Researcher: The target is a type II toxin-antitoxin system RelE/ParE family toxin from Bacteroidota: MRYKLIIQPEVFEDIQQGIDWYNSRQKGLGKRFFNAVQHEYKTLRVNPGFQVRYDEVKCLPVKKFPYMIHYYINEESKTVVIMGVINTYLNPSIWEKRTGKIN

The starting nanobody, numbered sequentially, is: EVQLLESGGGLVQPGGSLRLSCAASGRSSLLYNMGWFRQAPGKGREFVATIEGFDGNTYYGDSVKGRFTISRDNSKNTAYLQMNSLRAEDTAVYYCAATHVAADDPSDEGEYQYWGQGTQVTVSS

Modelled complex:
């Protein structure tokens, strides 16, 4: 394990909303969505990329779902901070509010 | 936050059985791994067992394999540890542990975000 993940409280709401939405569309689809997010967490623990700027917010697509994981890397503590799991088409402004550094 | 509450510990004779429960409350519906570690007096924590929330995959420490069975009821956010053929060396405080992020190494206590206060299991004649 190279990086620890810290999940911001708002992210649990993001994930639950996604689970509920997909379950309303098809039984079991929320479980597949949650598994997809977990798969991307594994990638971030091993290879989250490179922090070019201290204030850079990075994104990782959730495979097969129109969601992005928003995160940044704290290199001093070897920590990846998950800031959002956000539908790319429905809530573009929500991640701007959370990061506070969107240009 | 998640709170974990263990129950089912106690005193049992060698060869006996106990069933531990770990009830999770709070944001427990998003827990991925739930499991147990144990700590005997004067020793470090030892991995006992863990179960994944979706695929039901289970992992056991070598010292308990074949004797202990972990299971999970996701509707109650509760994990169970059935301990059979108990031995004196099973005497320990058993801690429930859980995490929202799938454990890469389920035997590594550093993978787990939340911990219960423990329940004592004593195997004695």

Modeller: Every structure and binding outcome here is a computed prediction, not a measurement.

Researcher: Does L30A weaken the interaction?

Modeller: Yes, it is predicted to. L30 in CDR1 rests against the target's F12, I15 and F34. Alanine probably cannot fill that hydrophobic patch, and the variant has no reliable pose. The starting design remains the current lead.

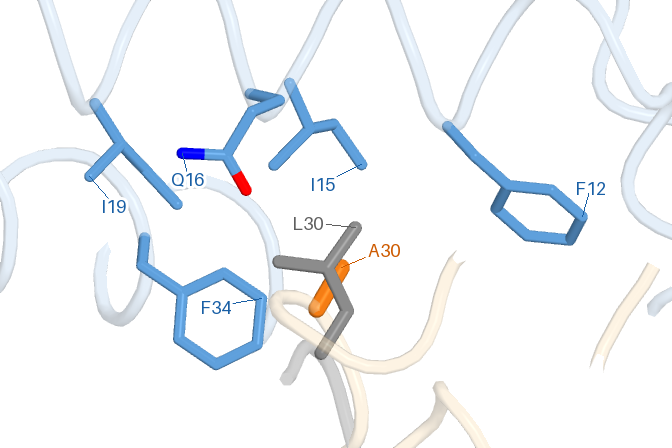
L30A is shown with target F12, I15 and F34, the old side chain gray, the new one orange and target residues blue. Dashes in these pictures mark polar contacts in a single prediction; the text follows the consensus of the predictions, so the two can differ.

Researcher: How does H100Y+V101I+A102V affect the favourability of binding?

Modeller: Predicted favourability goes up, making this the current lead. In CDR3, Y100 still touches target F12 and bonds through its backbone to Q38, while I101 still meets target L5, I7 and Y41. V102 keeps backbone hydrogen bonds to target Q38 and R45 and adds packing against Q38 and K42. Target N35 gains a hydrogen bond from binder Y32 and loses contact with binder F54. Fuller packing may help, but no change is isolated.

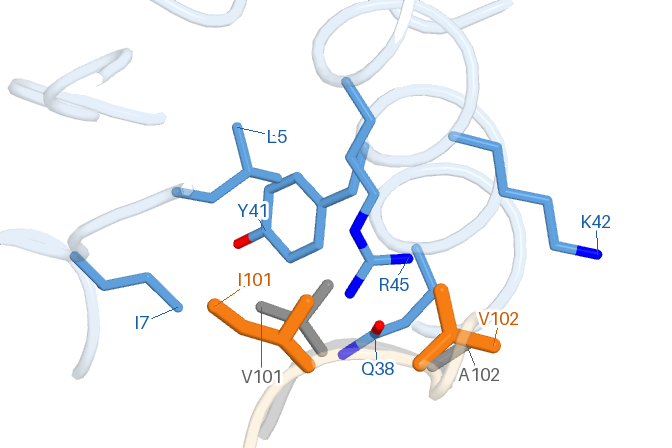
V101I and A102V are shown with target L5, I7, Q38 and K42.

Researcher: What does R27H+D55N+I101V do to the interaction?

Modeller: It loosens the modelled interaction, so the current lead stays. There, binder R27 touches target F12, and D55 in CDR2 hydrogen-bonds to target N35. Those contacts may suffer, and valine may underfill I101's site, but the new pose is uncertain.

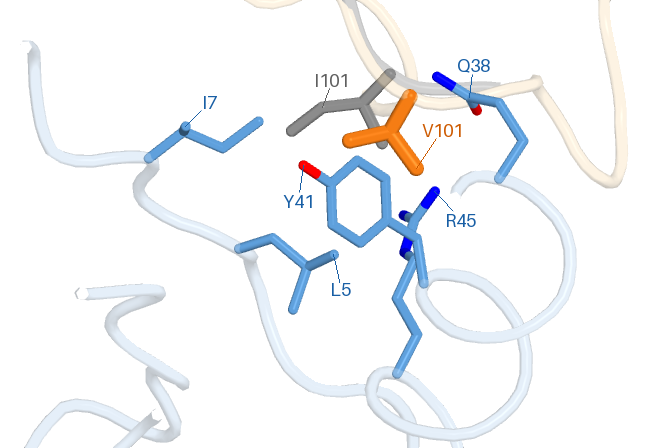
I101V is shown with target L5, I7 and Y41.

Researcher: Does R27K+S29L+Y100R weaken or strengthen binding?

Modeller: It greatly weakens predicted binding and is dropped. Leucine cannot reproduce binder S29's hydrogen bond to target Q16, and the other changes replace side chains lying against target F12. Without a dependable pose, the cause stays open.

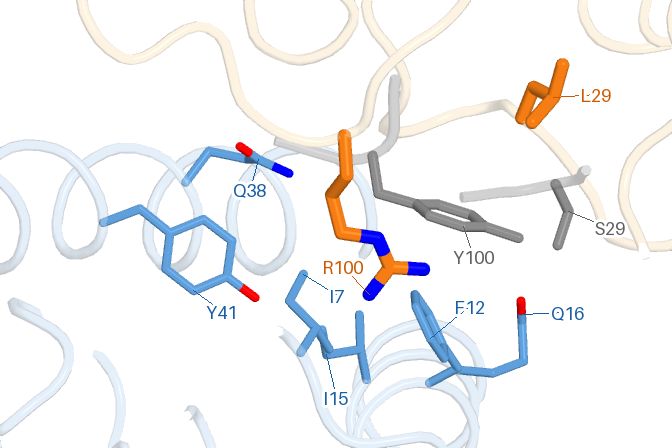
Y100R and S29L are overlaid on the earlier pose, with target F12, Q16 and Q38.

Researcher: Judge R27H+S29A+L30E: does binding drop?

Modeller: Yes, computed binding drops sharply, and the current lead stands. No trustworthy pose emerges, but glutamate would bring charge into L30's hydrophobic site, and alanine lacks a hydroxyl for target Q16.

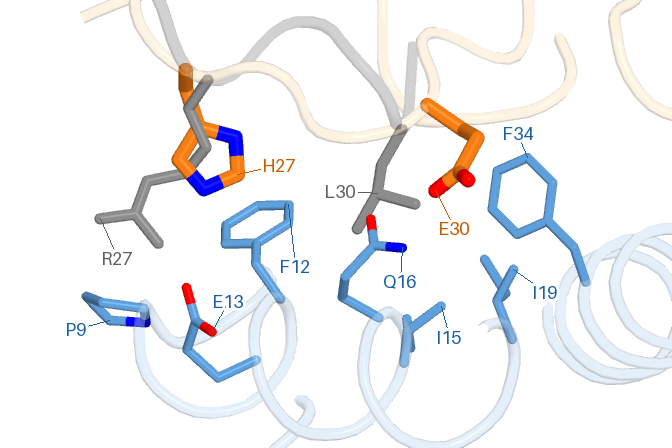
L30E and R27H are overlaid on the earlier pose, with target F12, I15 and F34.

Researcher: What happens to binding with L30S+F54V+D104Y?

Modeller: It is expected to fall steeply, so none is kept. Serine and valine shrink the side chains meeting target F34, and tyrosine cannot form binder D104's salt bridges to target R2 and R45. Any of these could matter, and the variant cannot be placed reliably.

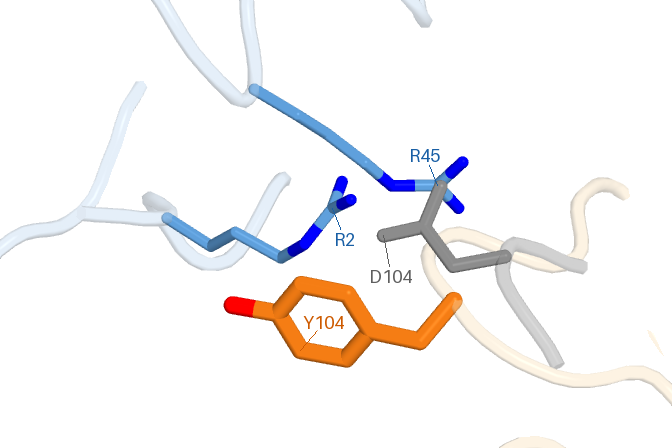
D104Y is overlaid on the earlier pose, with target R2 and R45.

Researcher: Does G53L+F54W+G110D weaken the interaction?

Modeller: No, the predicted interaction tightens greatly, and this becomes the current lead. W54 in CDR2 retains contact with target K31 and F34 and also reaches I19, while binder Y32 now leans on target N35. Binder positions 53 and 110 make no lasting target contact before or after. The larger ring is a plausible explanation, though replacing glycines could also stiffen the loops.

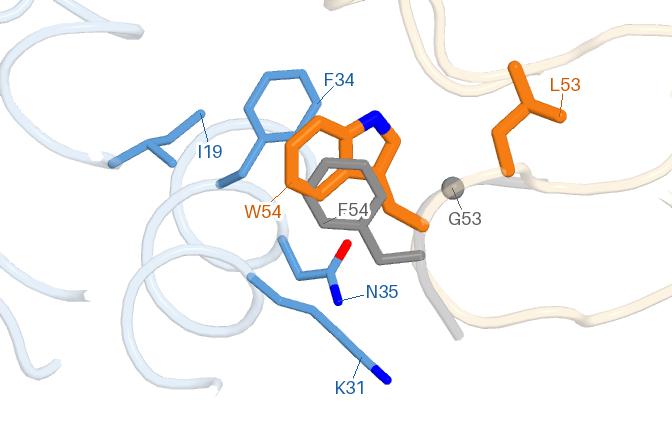
F54W and G53L are shown with target I19, K31, F34 and N35.

Researcher: How does L30I+W54L+I101M affect the favourability of binding?

Modeller: It goes far down in the prediction, and the current lead holds. The pose is unresolved. Leucine may lose tryptophan's reach to target I19, and the other changes alter shape at hydrophobic sites, suggesting that being nonpolar is not enough.

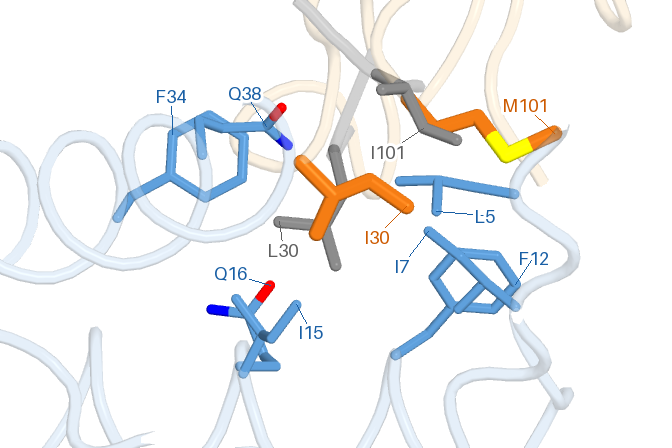
I101M and L30I are shown with target L5, I7, F12 and F34.

Researcher: Say what Y32E does to the interaction.

Modeller: It loosens the modelled interaction severely and is discarded. Y32 in CDR1 lies against target F34, N35 and Q38 and hydrogen-bonds to N35. A carboxylate probably substitutes poorly for that broad ring, though there is no reliable pose to inspect.

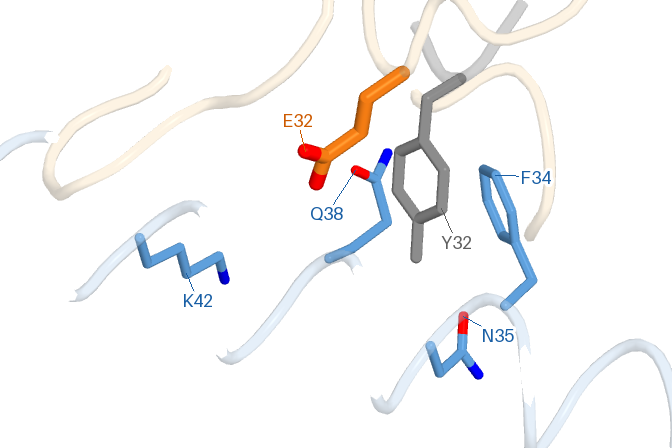
Y32E is shown with target F34, N35 and Q38.

Researcher: Does R27K+S29N+Y32F weaken or strengthen binding?

Modeller: Predicted binding is much weaker, so the current lead stays. Phenylalanine lacks the hydroxyl for target N35, and lysine lacks arginine's flat end to lay against target F12. Binder S29 only grazes target Q16 beforehand. With the new pose uncertain, these effects cannot be separated.

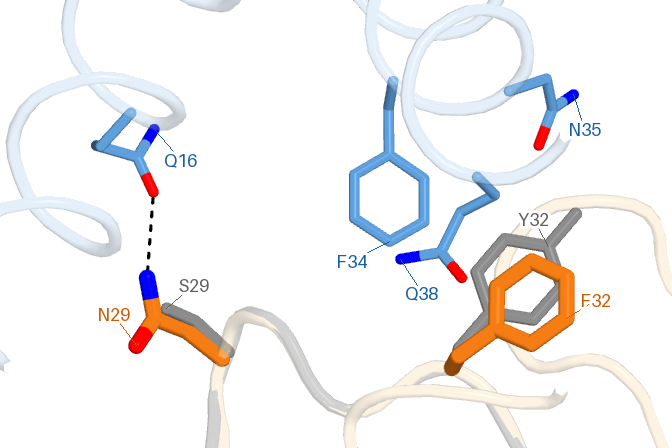
Y32F and S29N are shown with target Q16, F34 and N35.

Researcher: Does binding drop with Y100R+V102I+A103V?

Modeller: Yes, it is computed to drop, and the changes are left behind. R100 and I102 preserve their predecessors' contacts, while V103 loses a faint touch on target R45. The contacts do little to explain this step.

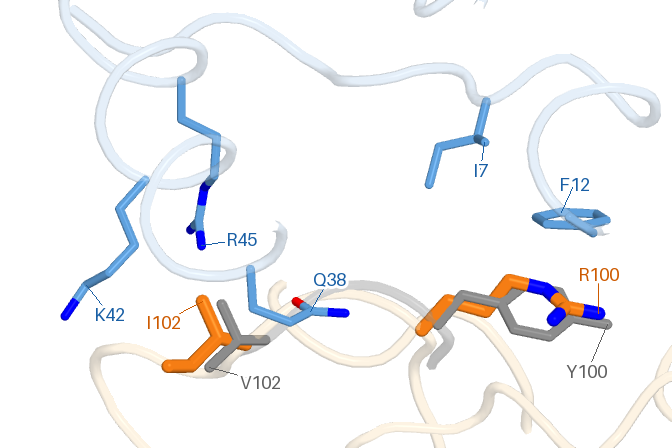
V102I and Y100R are shown with target F12, Q38, K42 and R45.

Researcher: What happens to binding with A103P?

Modeller: It is expected to go up, and this becomes the current lead. Proline, like alanine, only brushes target R45, and binder Y32 loses its contacts with target N35, so contacts do not explain the gain. Proline may hold CDR3 in a suitable shape.

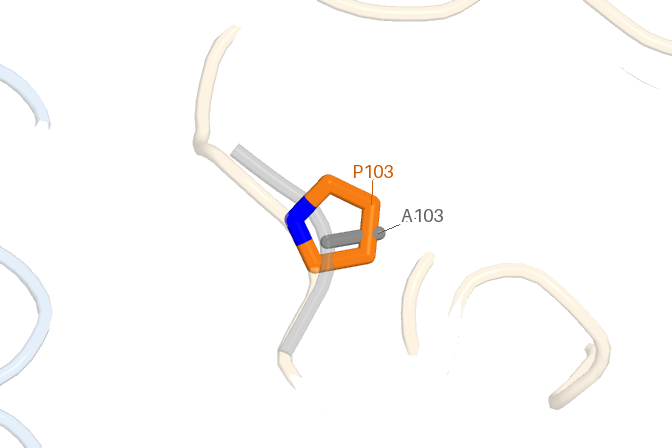
A103P is shown with no target residue near enough to draw.

Researcher: Does L30I+Y100L+V102T weaken the interaction?

Modeller: Yes, the predicted loss is large, and the current lead stands. I30 keeps target F34 but loses F12 and I15. L100 gains target I7 as binder I101 loses it, and binder R27 leaves target F12. T102 trades packing on target Q38 for a hydrogen bond and loses the backbone bond to target R45. A new salt bridge from binder D104 to target K42 apparently cannot compensate.

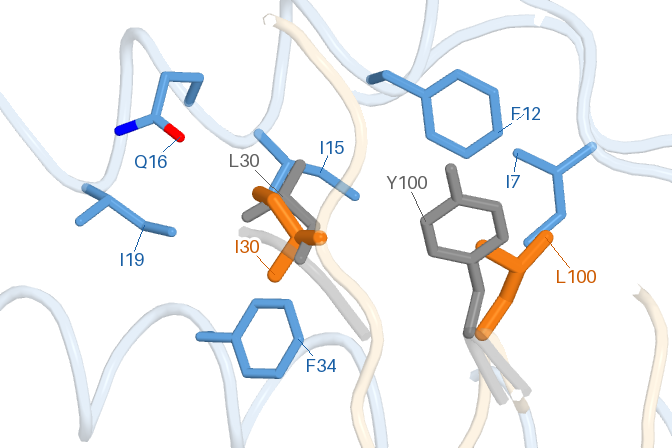
L30I and Y100L are shown with target I7, F12, I15 and F34.

Researcher: How does W54I+D55W+V102Q affect the favourability of binding?

Modeller: Computed favourability falls a long way, so none is kept. I54 loses target I19 and the backbone bond to K31. W55 bonds to and rests on target N35 but forfeits aspartate's salt bridge to target K31. Q102 exchanges valine's packing for a hydrogen bond to target K42, and binder D104 stops packing against target R45. Lost packing and charge pairing may both contribute.

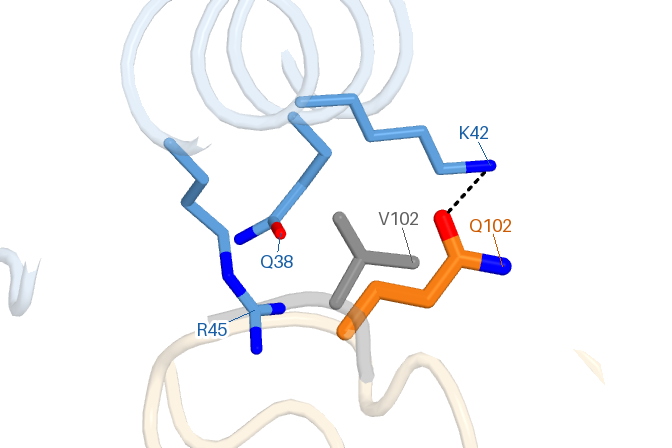
V102Q is shown with target Q38, K42 and R45.

Researcher: What does Y100L alone do to the interaction?

Modeller: It loosens the predicted interaction, so tyrosine stays. Leucine keeps the contact with target F12 and the backbone bond to Q38, and binder S29 gains a hydrogen bond to target Q16. Lost contacts are not the explanation, but an aromatic ring may suit target F12 better.

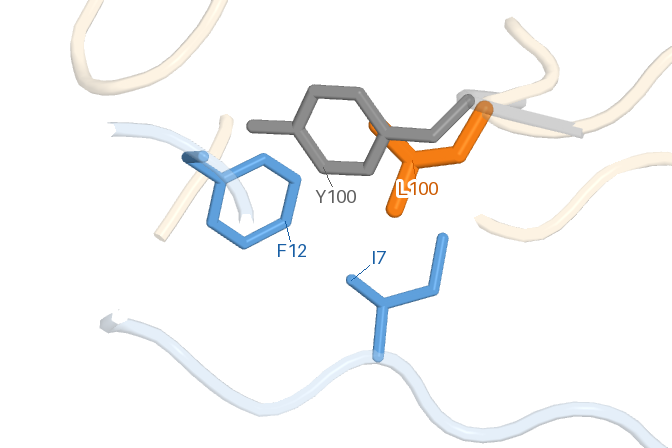
Y100L is shown with target I7 and F12.

Researcher: Does Y32F+D55R+E111F weaken or strengthen binding?

Modeller: It weakens modelled binding greatly and is dropped. F32 still meets target F34 and Q38. R55 touches target N35 but loses the hydrogen bond there and the salt bridge to K31, and sits near the target's positive K42. F111 in CDR3 trades a salt bridge with target R2 for packing. Poorer charge matching is the likely cause.

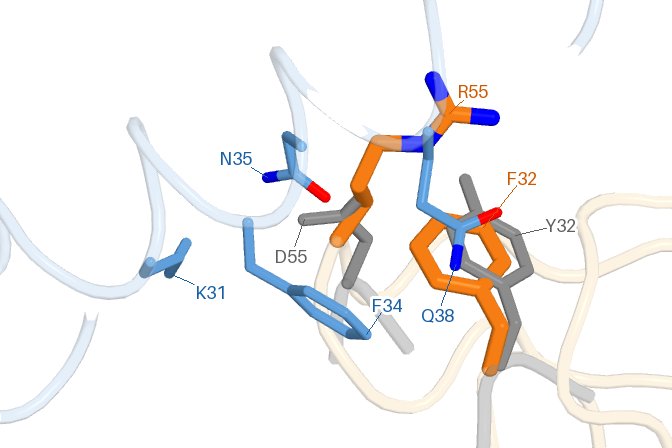
Y32F and D55R are shown with target K31, F34, N35 and Q38.

Researcher: Which design is best overall?

Modeller: The one carrying G53L+F54W+H100Y+V101I+A102V+A103P+G110D, predicted to bind far better than the start: EVQLLESGGGLVQPGGSLRLSCAASGRSSLLYNMGWFRQAPGKGREFVATIELWDGNTYYGDSVKGRFTISRDNSKNTAYLQMNSLRAEDTAVYYCAATYIVPDDPSDEDEYQYWGQGTQVTVSS

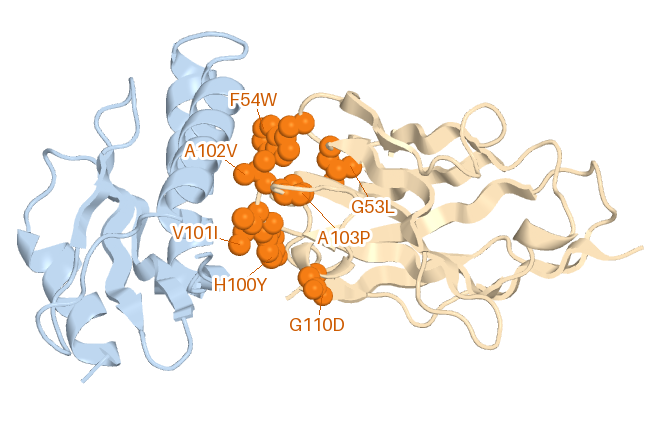
The final complex shows the target in pale blue and the binder in pale orange, with changed side chains as orange spheres.

Researcher: What does this target want from a binder?

Modeller: The predictions favour well-fitted hydrophobic side chains: leucine at 30 for target F12, I15 and F34, tryptophan at 54 reaching target I19, isoleucine at 101 for target L5, I7 and Y41, and valine at 102, whose backbone bonds to target Q38 and R45. They also favour tyrosine at 32 and 100, proline at 103 and keeping arginine at 27. Acidic residues at 55, 104 and 111 complement the target's K31, R45 and R2.

They disfavour shrinking or charging position 30, removing the rings at 32, 54 or 100, and replacing those acids. Only positions 30, 32, 100 and 103 have support from single changes; the other preferences are inferred from combinations.